# Designing a minibinder against the UPF0339 protein

The target is the UPF0339 protein from Neptunitalea chrysea.

Target sequence: MNLVSLREKHLIMFKIDKTIDRVYFTLNAEHGKILLTSIPFTNEEDALLASNSCSEIIKKKSGIERKTSSNGKFHFIVKNTDGTILAQSEEYTSEAGMQNNIEAIRKLASK

Starting binder, 64 residues: MSDEEFERFLNDLEERAARWAQMVPPDAPDEEALAFGRHIGRQYGMSEEEAELFARVVLRKLRQ

Modelled complex:
Amino acid sequence: MNLVSLREKHLIMFKIDKTIDRVYFTLNAEHGKILLTSIPFTNEEDALLASNSCSEIIKKKSGIERKTSSNGKFHFIVKNTDGTILAQSEEYTSEAGMQNNIEAIRKLASK
Amino acid sequence: MSDEEFERFLNDLEERAARWAQMVPPDAPDEEALAFGRHIGRQYGMSEEEAELFARVVLRKLRQ
Repeated sequence: MNLVSLREKHLIMFKIDKTIDRVYFTLNAEHGKILLTSIPFTNEEDALLASNSCSEIIKKKSGIERKTSSNGKFHFIVKNTDGTILAQSEEYTSEAGMQNNIEAIRKLASK
Repeated sequence: MSDEEFERFLNDLEERAARWAQMVPPDAPDEEALAFGRHIGRQYGMSEEEAELFARVVLRKLRQ
């Protein structure tokens, strides 16, 4: 996939956000709610490539690790194949709510 | 803010800060970790003051 195609896919699925010297991607739901936030990258090109990798990983059964916090909330992480964290989800109040969102995100990634 | 709401805020703050600190490279400059923490705090709907506090806890967790 070339850089032009990655920018087009970014506009459909992922948003690029910036801090001072870092760039990251987010996956946004309708009305702007942020579902996933990536690790920071040093440049936009790397963030765009990583957002495409994130989409591909989401489609795999083993690419998502589900977590529960001691405060009773749920979240998931998206891991690279080397086991490092790529992105982290928002919080959910129930496991069923988290699972429903994971499946919705998978369907979007498969389009 | 009620006492129950404040206690919930503090408990959530620590849990969230630890979790999000894992997203930051250990060698990131302090200002980059703080900027990331403020951005995440805003995603949680925190006020500017609360987001600043959250960011400092994220940095502390990162430097532990």

All structures and binding outcomes here are computational predictions, and none has been measured.

## Helix 1 near the target's His75 and Gln88

The first design is R19N. Arg19, on the binder's first helix, lies against the target's His75, hydrogen bonds to Gln88 and forms a salt bridge with Glu91. This substitution is predicted to improve binding. Asn19 keeps the His75 contact and hydrogen bonds to the target's Ser69, so a short, neutral polar group may fit here better than a long, charged one. R19N becomes the working design.

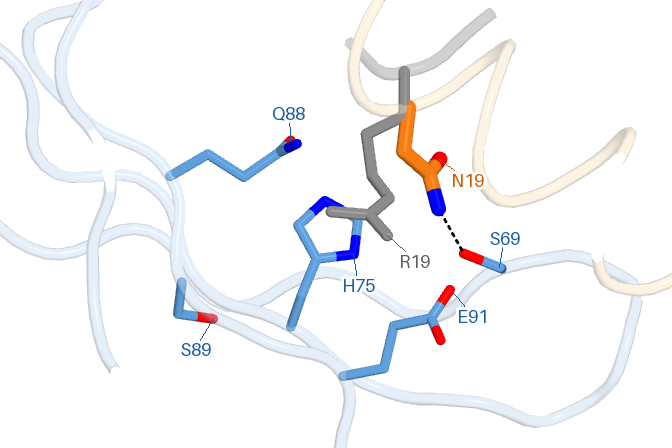
R19N with target Ser69, His75, Gln88, Ser89 and Glu91, showing the old side chain in gray, the new one in orange and the target's residues in blue. Throughout, dashed lines are the polar contacts of just the one model drawn; a bond that most other predictions lack is treated as absent in the text.

Next comes F9L+N19R+P29S. Of these binder residues, only Asn19 has steady target contacts, with Ser69 and His75. Bearing these substitutions, the binder is predicted to bind far less strongly. Arg19 regains the Glu91 salt bridge but gives up Ser69. That agrees with the first result, although the other two substitutions could also disturb the binder's own fold.

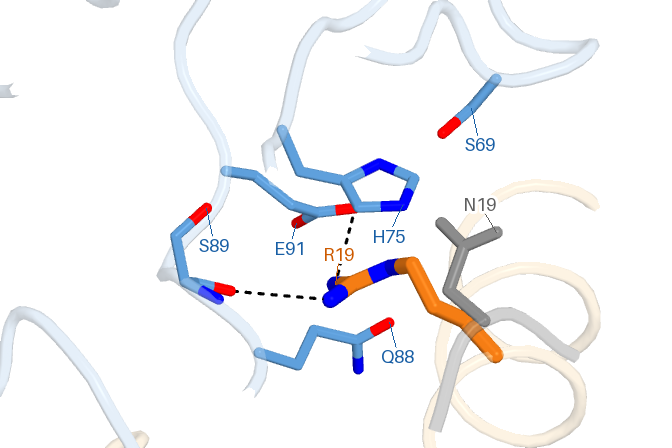
N19R with target Ser69, His75, Gln88, Ser89 and Glu91.

Q22H replaces a glutamine that only grazes the target's Ile85. The prediction is much weaker binding than for the working design. His22 rests against Ile85 and hydrogen bonds to Gln88, while binder Asp12 loses a salt bridge to target Lys73. The ring may nudge the helix out of place, but the contacts don't readily explain so large a drop.

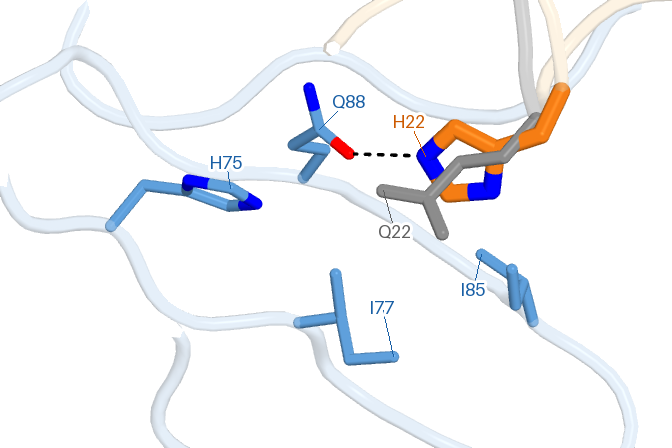
Q22H with target His75, Ile77, Ile85 and Gln88.

## The helix faces over the target's Glu91 and Thr37

R16L+Q43F changes both helices. Binder Arg16 forms a salt bridge with target Glu91, and Gln43, on helix 2, touches Ile34 and hydrogen bonds to Thr37. Given this pair, the model expects greatly diminished binding. The binder can no longer be placed reliably on the target. Neither hydrophobic side chain can make the old polar interaction, a plausible cause.

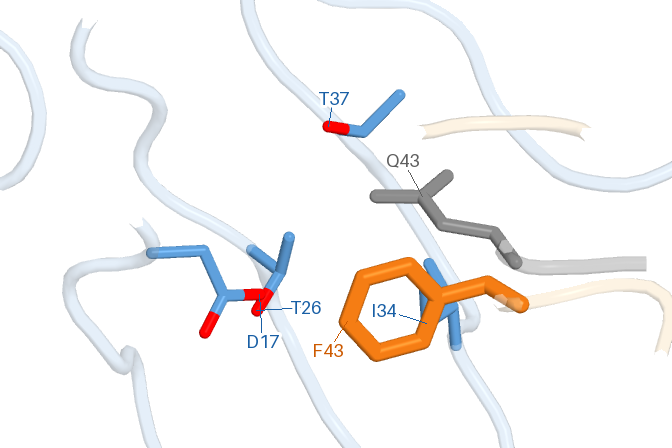
Q43F with target Asp17, Thr26, Ile34 and Thr37.

R16E+M23Q+Q43N alters the same two positions plus Met23, which covers the target's Ser38, Ile39, Ile85, Ala87 and Gln88. With these in place, the binder is predicted to fall far short of the working design. Again the binding mode is uncertain. Glu16 would face another acid and Gln23 would bring an amide to a mostly greasy patch, and either could be costly.

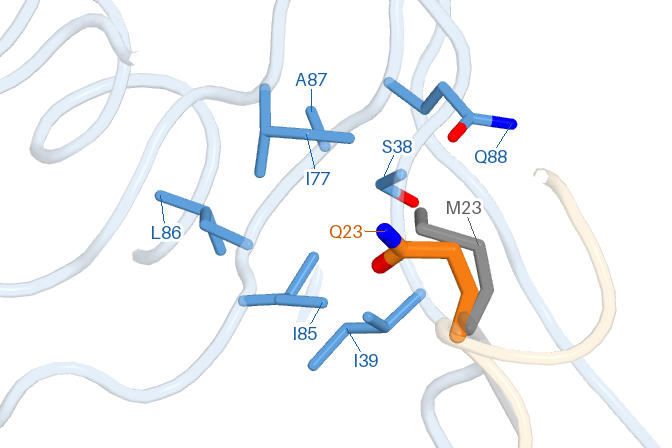
M23Q, with the variant laid onto the earlier design's pose, beside target Ile39, Ile85, Ala87 and Gln88.

In E15G+R16Y+E32D, the outgoing residues are Glu15, which hydrogen bonds to target Ser70 and touches Asn71, Arg16, paired with Glu91, and Glu32, paired with Arg22. The combination shifts predicted binding sharply downward. Asp32 keeps its salt bridge, but Tyr16 merely leans on Glu91, Gly15 has no steady contact, and binder Asp12 and Asn19 lose their bonds to Asn71, Lys73 and Ser69. Glycine may also loosen the helix.

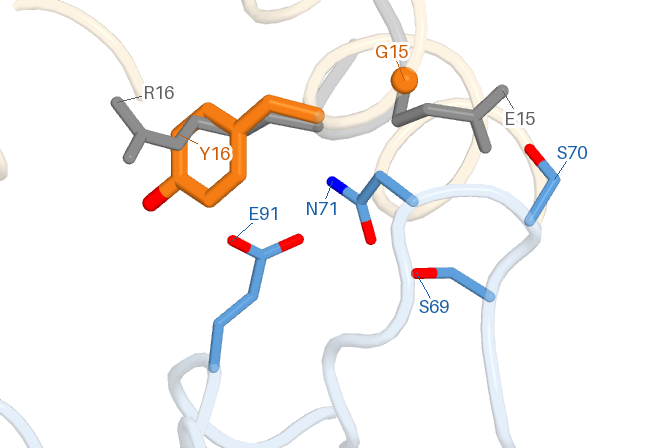
E15G and R16Y with target Ser69, Ser70, Asn71 and Glu91.

Now consider W20S, which removes a tryptophan lying across the target's Thr37 and Gln88. It is predicted to worsen binding severely. No dependable bound arrangement emerges. Since this is a lone substitution, it is good evidence that the large ring matters, probably by filling space that serine leaves empty.

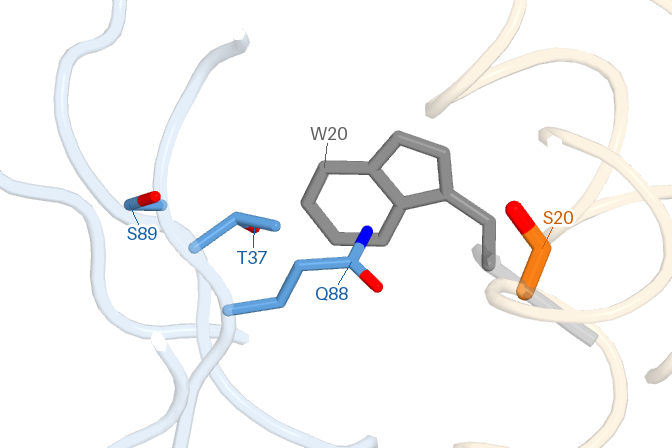
W20S with target Thr37, Gln88 and Ser89.

R16K+Q43N makes conservative changes to the binder's partners for Glu91 and for Ile34 and Thr37. Carrying both, the binder is expected to hold the target much less tightly. Lys16 still pairs with Glu91 but sits near the target's positive Lys73. Asn43 touches Ile34 and loses Thr37, apparently being one carbon too short. Either change could account for the drop.

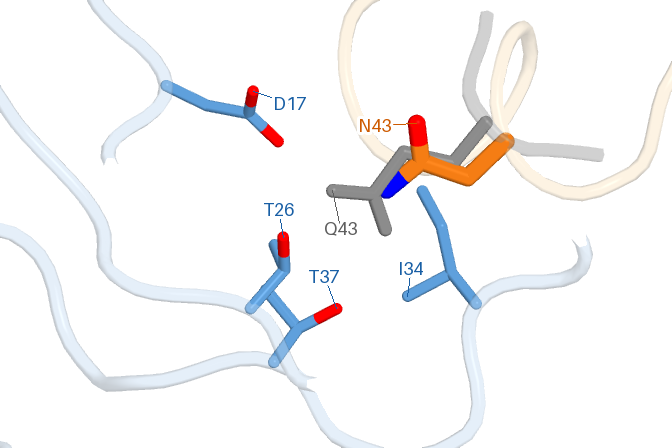
Q43N with target Asp17, Thr26, Ile34 and Thr37.

Q43R changes only the glutamine that meets Ile34 and Thr37. Predicted binding is greatly weakened. Arg43 retains Ile34 and gains a salt bridge to target Asp17, but the Thr37 hydrogen bond is gone. As with Asn43, this suggests that glutamine's reach to Thr37 is valuable, and a new charge pair doesn't make up for it.

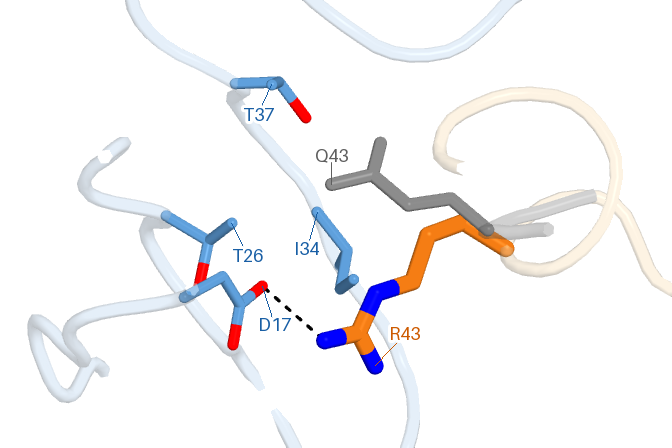
Q43R with target Asp17, Thr26, Ile34 and Thr37.

## The target's Ser70 loop and Tyr24 strand

E15M+F36T replaces Glu15, beside the target's Ser70 and Asn71, and Phe36, which sits against Tyr24 and Pro40. For this pair, the model expects far poorer binding. It cannot settle on a position for the binder. Losing the phenylalanine ring may leave a gap, and threonine suits helices poorly, though Met15 could share the blame.

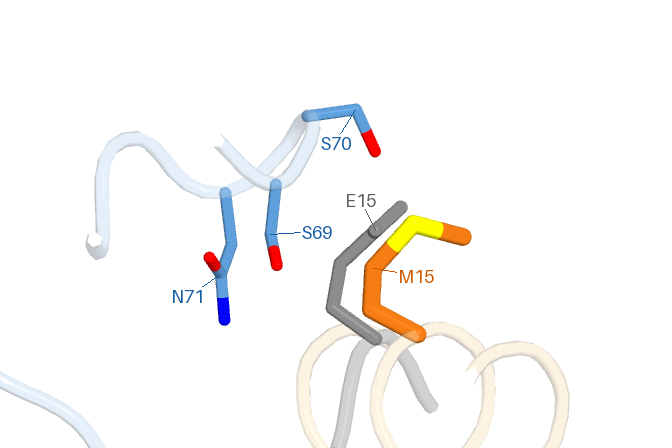
E15M with target Ser69, Ser70 and Asn71.

Y44N swaps out a helix 2 tyrosine that just brushes target Glu91. With it in place, the binder is predicted to underperform the working design. Asn44 makes no lasting contact, and the salt bridges from binder Asp12 and Arg16 both disappear. The tyrosine may help hold those residues in position.

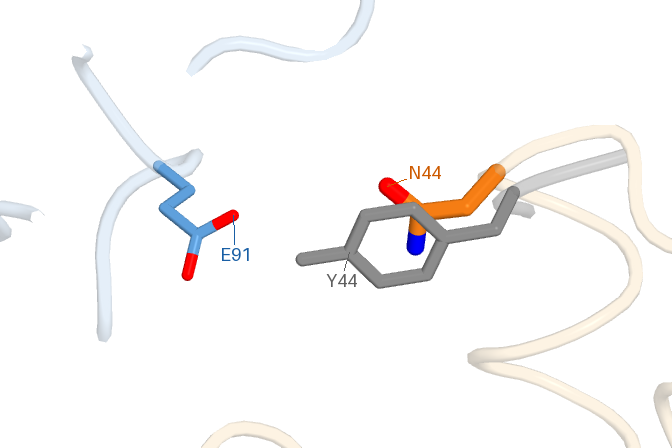
Y44N with target Glu91.

D12E+R16Q+Q22I changes Asp12, bonded to target Asn71 and Lys73, Arg16, paired with Glu91, and Gln22, at the fringe of Ile85. Placed in the working design, the set shifts predicted binding unfavorably. Ile22 makes fuller contact with Ile85 and Glu12 keeps Lys73, but the Asn71 hydrogen bond is lost and neutral Gln16 hardly reaches Glu91. Those polar losses probably outweigh the added packing.

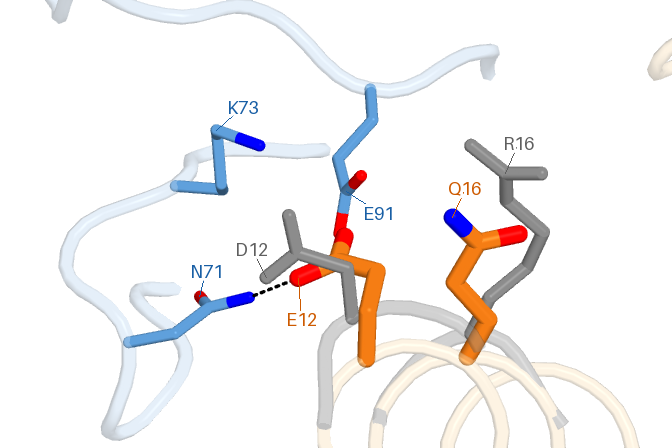
D12E and R16Q with target Asn71, Lys73 and Glu91.

Consider E15A+A21V+H39F. Binder Glu15 meets Ser70 and Asn71, Ala21 has no steady target contact, and His39 lies against Asp17, Thr19 and Tyr24. Together the substitutions are predicted to improve binding. Ala15 still touches Asn71, Val21 stays off the target, and Phe39 rests on Asp17. Binder Glu32 trades its Arg22 salt bridge for hydrogen bonds to Thr19 and the Ile20 backbone, and binder Pro25 meets target Pro40. The binder may be seated better, though no single substitution can take the credit. All three enter the working design.

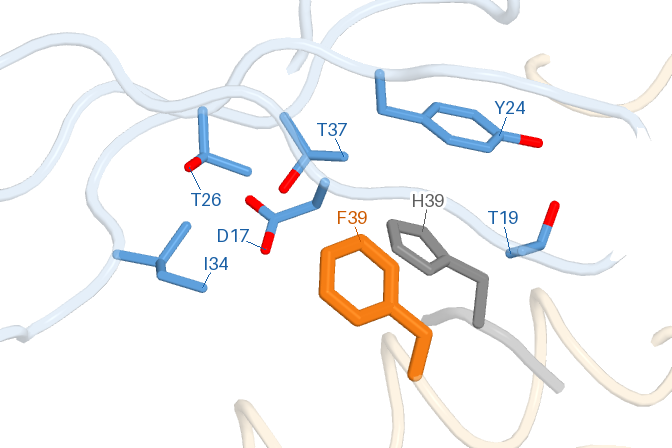
H39F with target Asp17, Thr19, Tyr24, Thr26, Ile34 and Thr37.

## The target's Ile20 turn and Ile39 patch

A15M+E32D+Y44R replaces Ala15, next to target Asn71, Tyr44, against Glu91, and Glu32, which hydrogen bonds to Thr19 and the backbone of Ile20 and Asp21. Bearing these changes, the binder is predicted to bind far more weakly. Met15 adds contact with Ser70, but Arg44 moves to Glu90, Asp32 keeps only Arg22, now as a salt bridge, and binder Arg16 loses its bridge to Glu91. Disruption at two separate sites is a likely explanation.

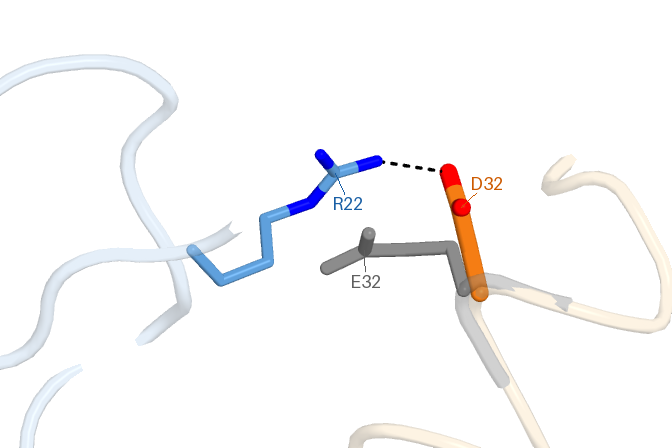
E32D with target Arg22, the old binder laid onto the new pose.

W20F+Q22I+F36Y alters Trp20, over target Thr37 and Gln88, Gln22, against Ile85, and Phe36, against Tyr24. The computed outcome is much weaker binding. Ile22 adds Ile77, and Tyr36 adds Pro40 and a hydrogen bond to the Ser38 backbone. However, Phe20 reaches only Gln88, and binder Glu32 loses its bonds to Thr19 and Ile20. The smaller ring at position 20 is one suspect, and the gains elsewhere don't rescue the design.

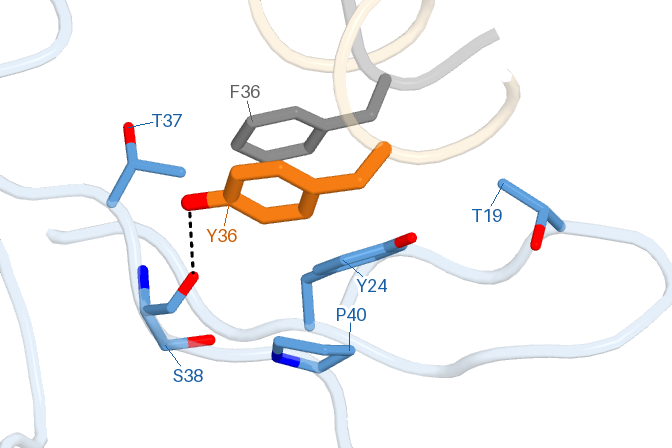
F36Y with target Thr19, Tyr24, Thr37, Ser38 and Pro40.

W20T+E32D shrinks both the tryptophan over Thr37 and Gln88 and the glutamate bonded to the target's Thr19 to Asp21 turn. Given these substitutions, the model expects diminished binding. Thr20 scarcely meets Gln88, and binder Gln22 and Met23 come away from Ile85. Asp32 pairs with Arg22 and stays near the like-charged Asp21 without making the hydrogen bonds. Both side chains seem too short, though the drop is milder than with W20S, which the contacts don't explain.

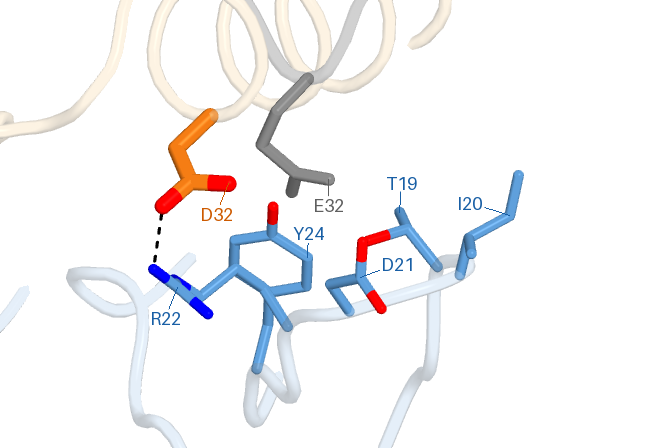
E32D with target Thr19, Ile20, Asp21, Arg22 and Tyr24.

D12E+E31F+F39H replaces Asp12, hydrogen bonded to target Asn71, Glu31, in glancing contact with Ile20, and Phe39, against Asp17. With these in place, the binder is predicted to trail the working design by a wide margin. Glu12 swaps Asn71 for a Lys73 salt bridge and approaches the negative Glu91, Phe31 touches Asp21, and His39 contacts Asp17 and Tyr24. Binder Asn19 loses its Ser69 hydrogen bond and Glu32 its Thr19 bond. The result fits a preference for Phe39 without isolating it.

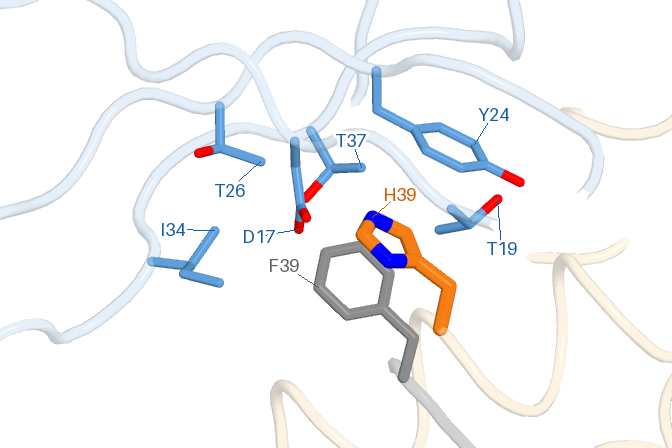
F39H with target Asp17, Thr19, Tyr24, Thr26, Ile34 and Thr37.

M23L+V24L changes Met23, spread over target Ser38, Ile39, Ile85, Ala87 and Gln88, and Val24, a loop residue with no steady target contact. Added to the working design, the pair shifts predicted binding favorably. Leu23 keeps Ile39, Ile85 and Gln88, Leu24 lightly brushes Tyr24 and Pro40, and binder Glu32 nestles against Ile20 and Asp21. Leucine may fill the hydrophobic patch with less flexibility to lose than methionine, but the two effects can't be separated. Both substitutions are kept.

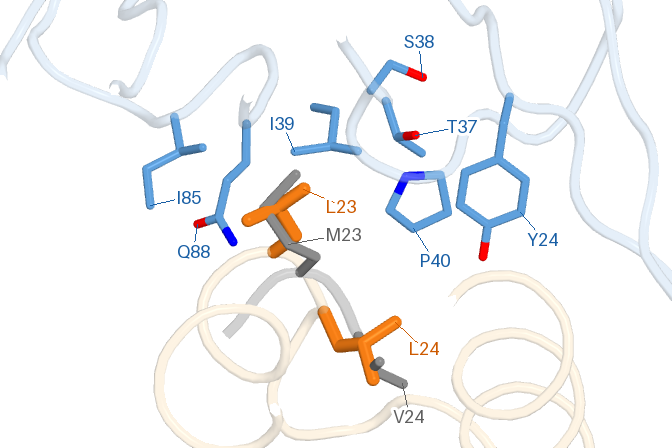
M23L and V24L with target Tyr24, Ile39, Pro40, Ile85 and Gln88.

## What this target wants from a binder

The best design overall is E15A+R19N+A21V+M23L+V24L+H39F. It has a confidently modelled interface and is predicted to bind far better than the starting binder.

Final sequence: MSDEEFERFLNDLEARAANWVQLLPPDAPDEEALAFGRFIGRQYGMSEEEAELFARVVLRKLRQ

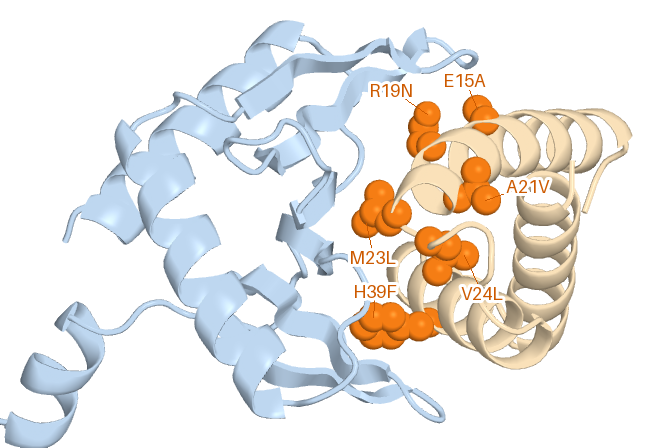
The whole final complex, with the target in pale blue, the binder in pale orange and the side chains that differ from the start as orange spheres.

The predictions favor a hydrophobic center on the binder: a large ring at Trp20, over target Thr37 and Gln88, and an aliphatic side chain at position 23, over Ile39 and Ile85. On helix 2, Phe36 covers target Tyr24, Phe39 meets Asp17 and Thr26, Ile40 rests on Thr37, and Tyr44 lies against Glu91.

Around that center, they favor polar side chains of particular lengths. Binder Asn19 reaches target Ser69, Gln43 reaches Thr37, Glu32 binds the Thr19 to Asp21 turn, Arg16 pairs with Glu91, and Asp12 bonds to Asn71. Alanine is enough at position 15. Single substitutions support the choices at 19, 20, 22, 43 and 44, while the other preferences rest on combined changes, and Ile40 was never varied.

The predictions argue against shrinking Trp20 or Tyr44, putting histidine at 22, replacing Arg16 or Gln43, and shortening Glu32. An added contact is no guarantee either: His22 gains a hydrogen bond and Arg43 a salt bridge, yet each design loses an existing interaction and is predicted to bind much more weakly.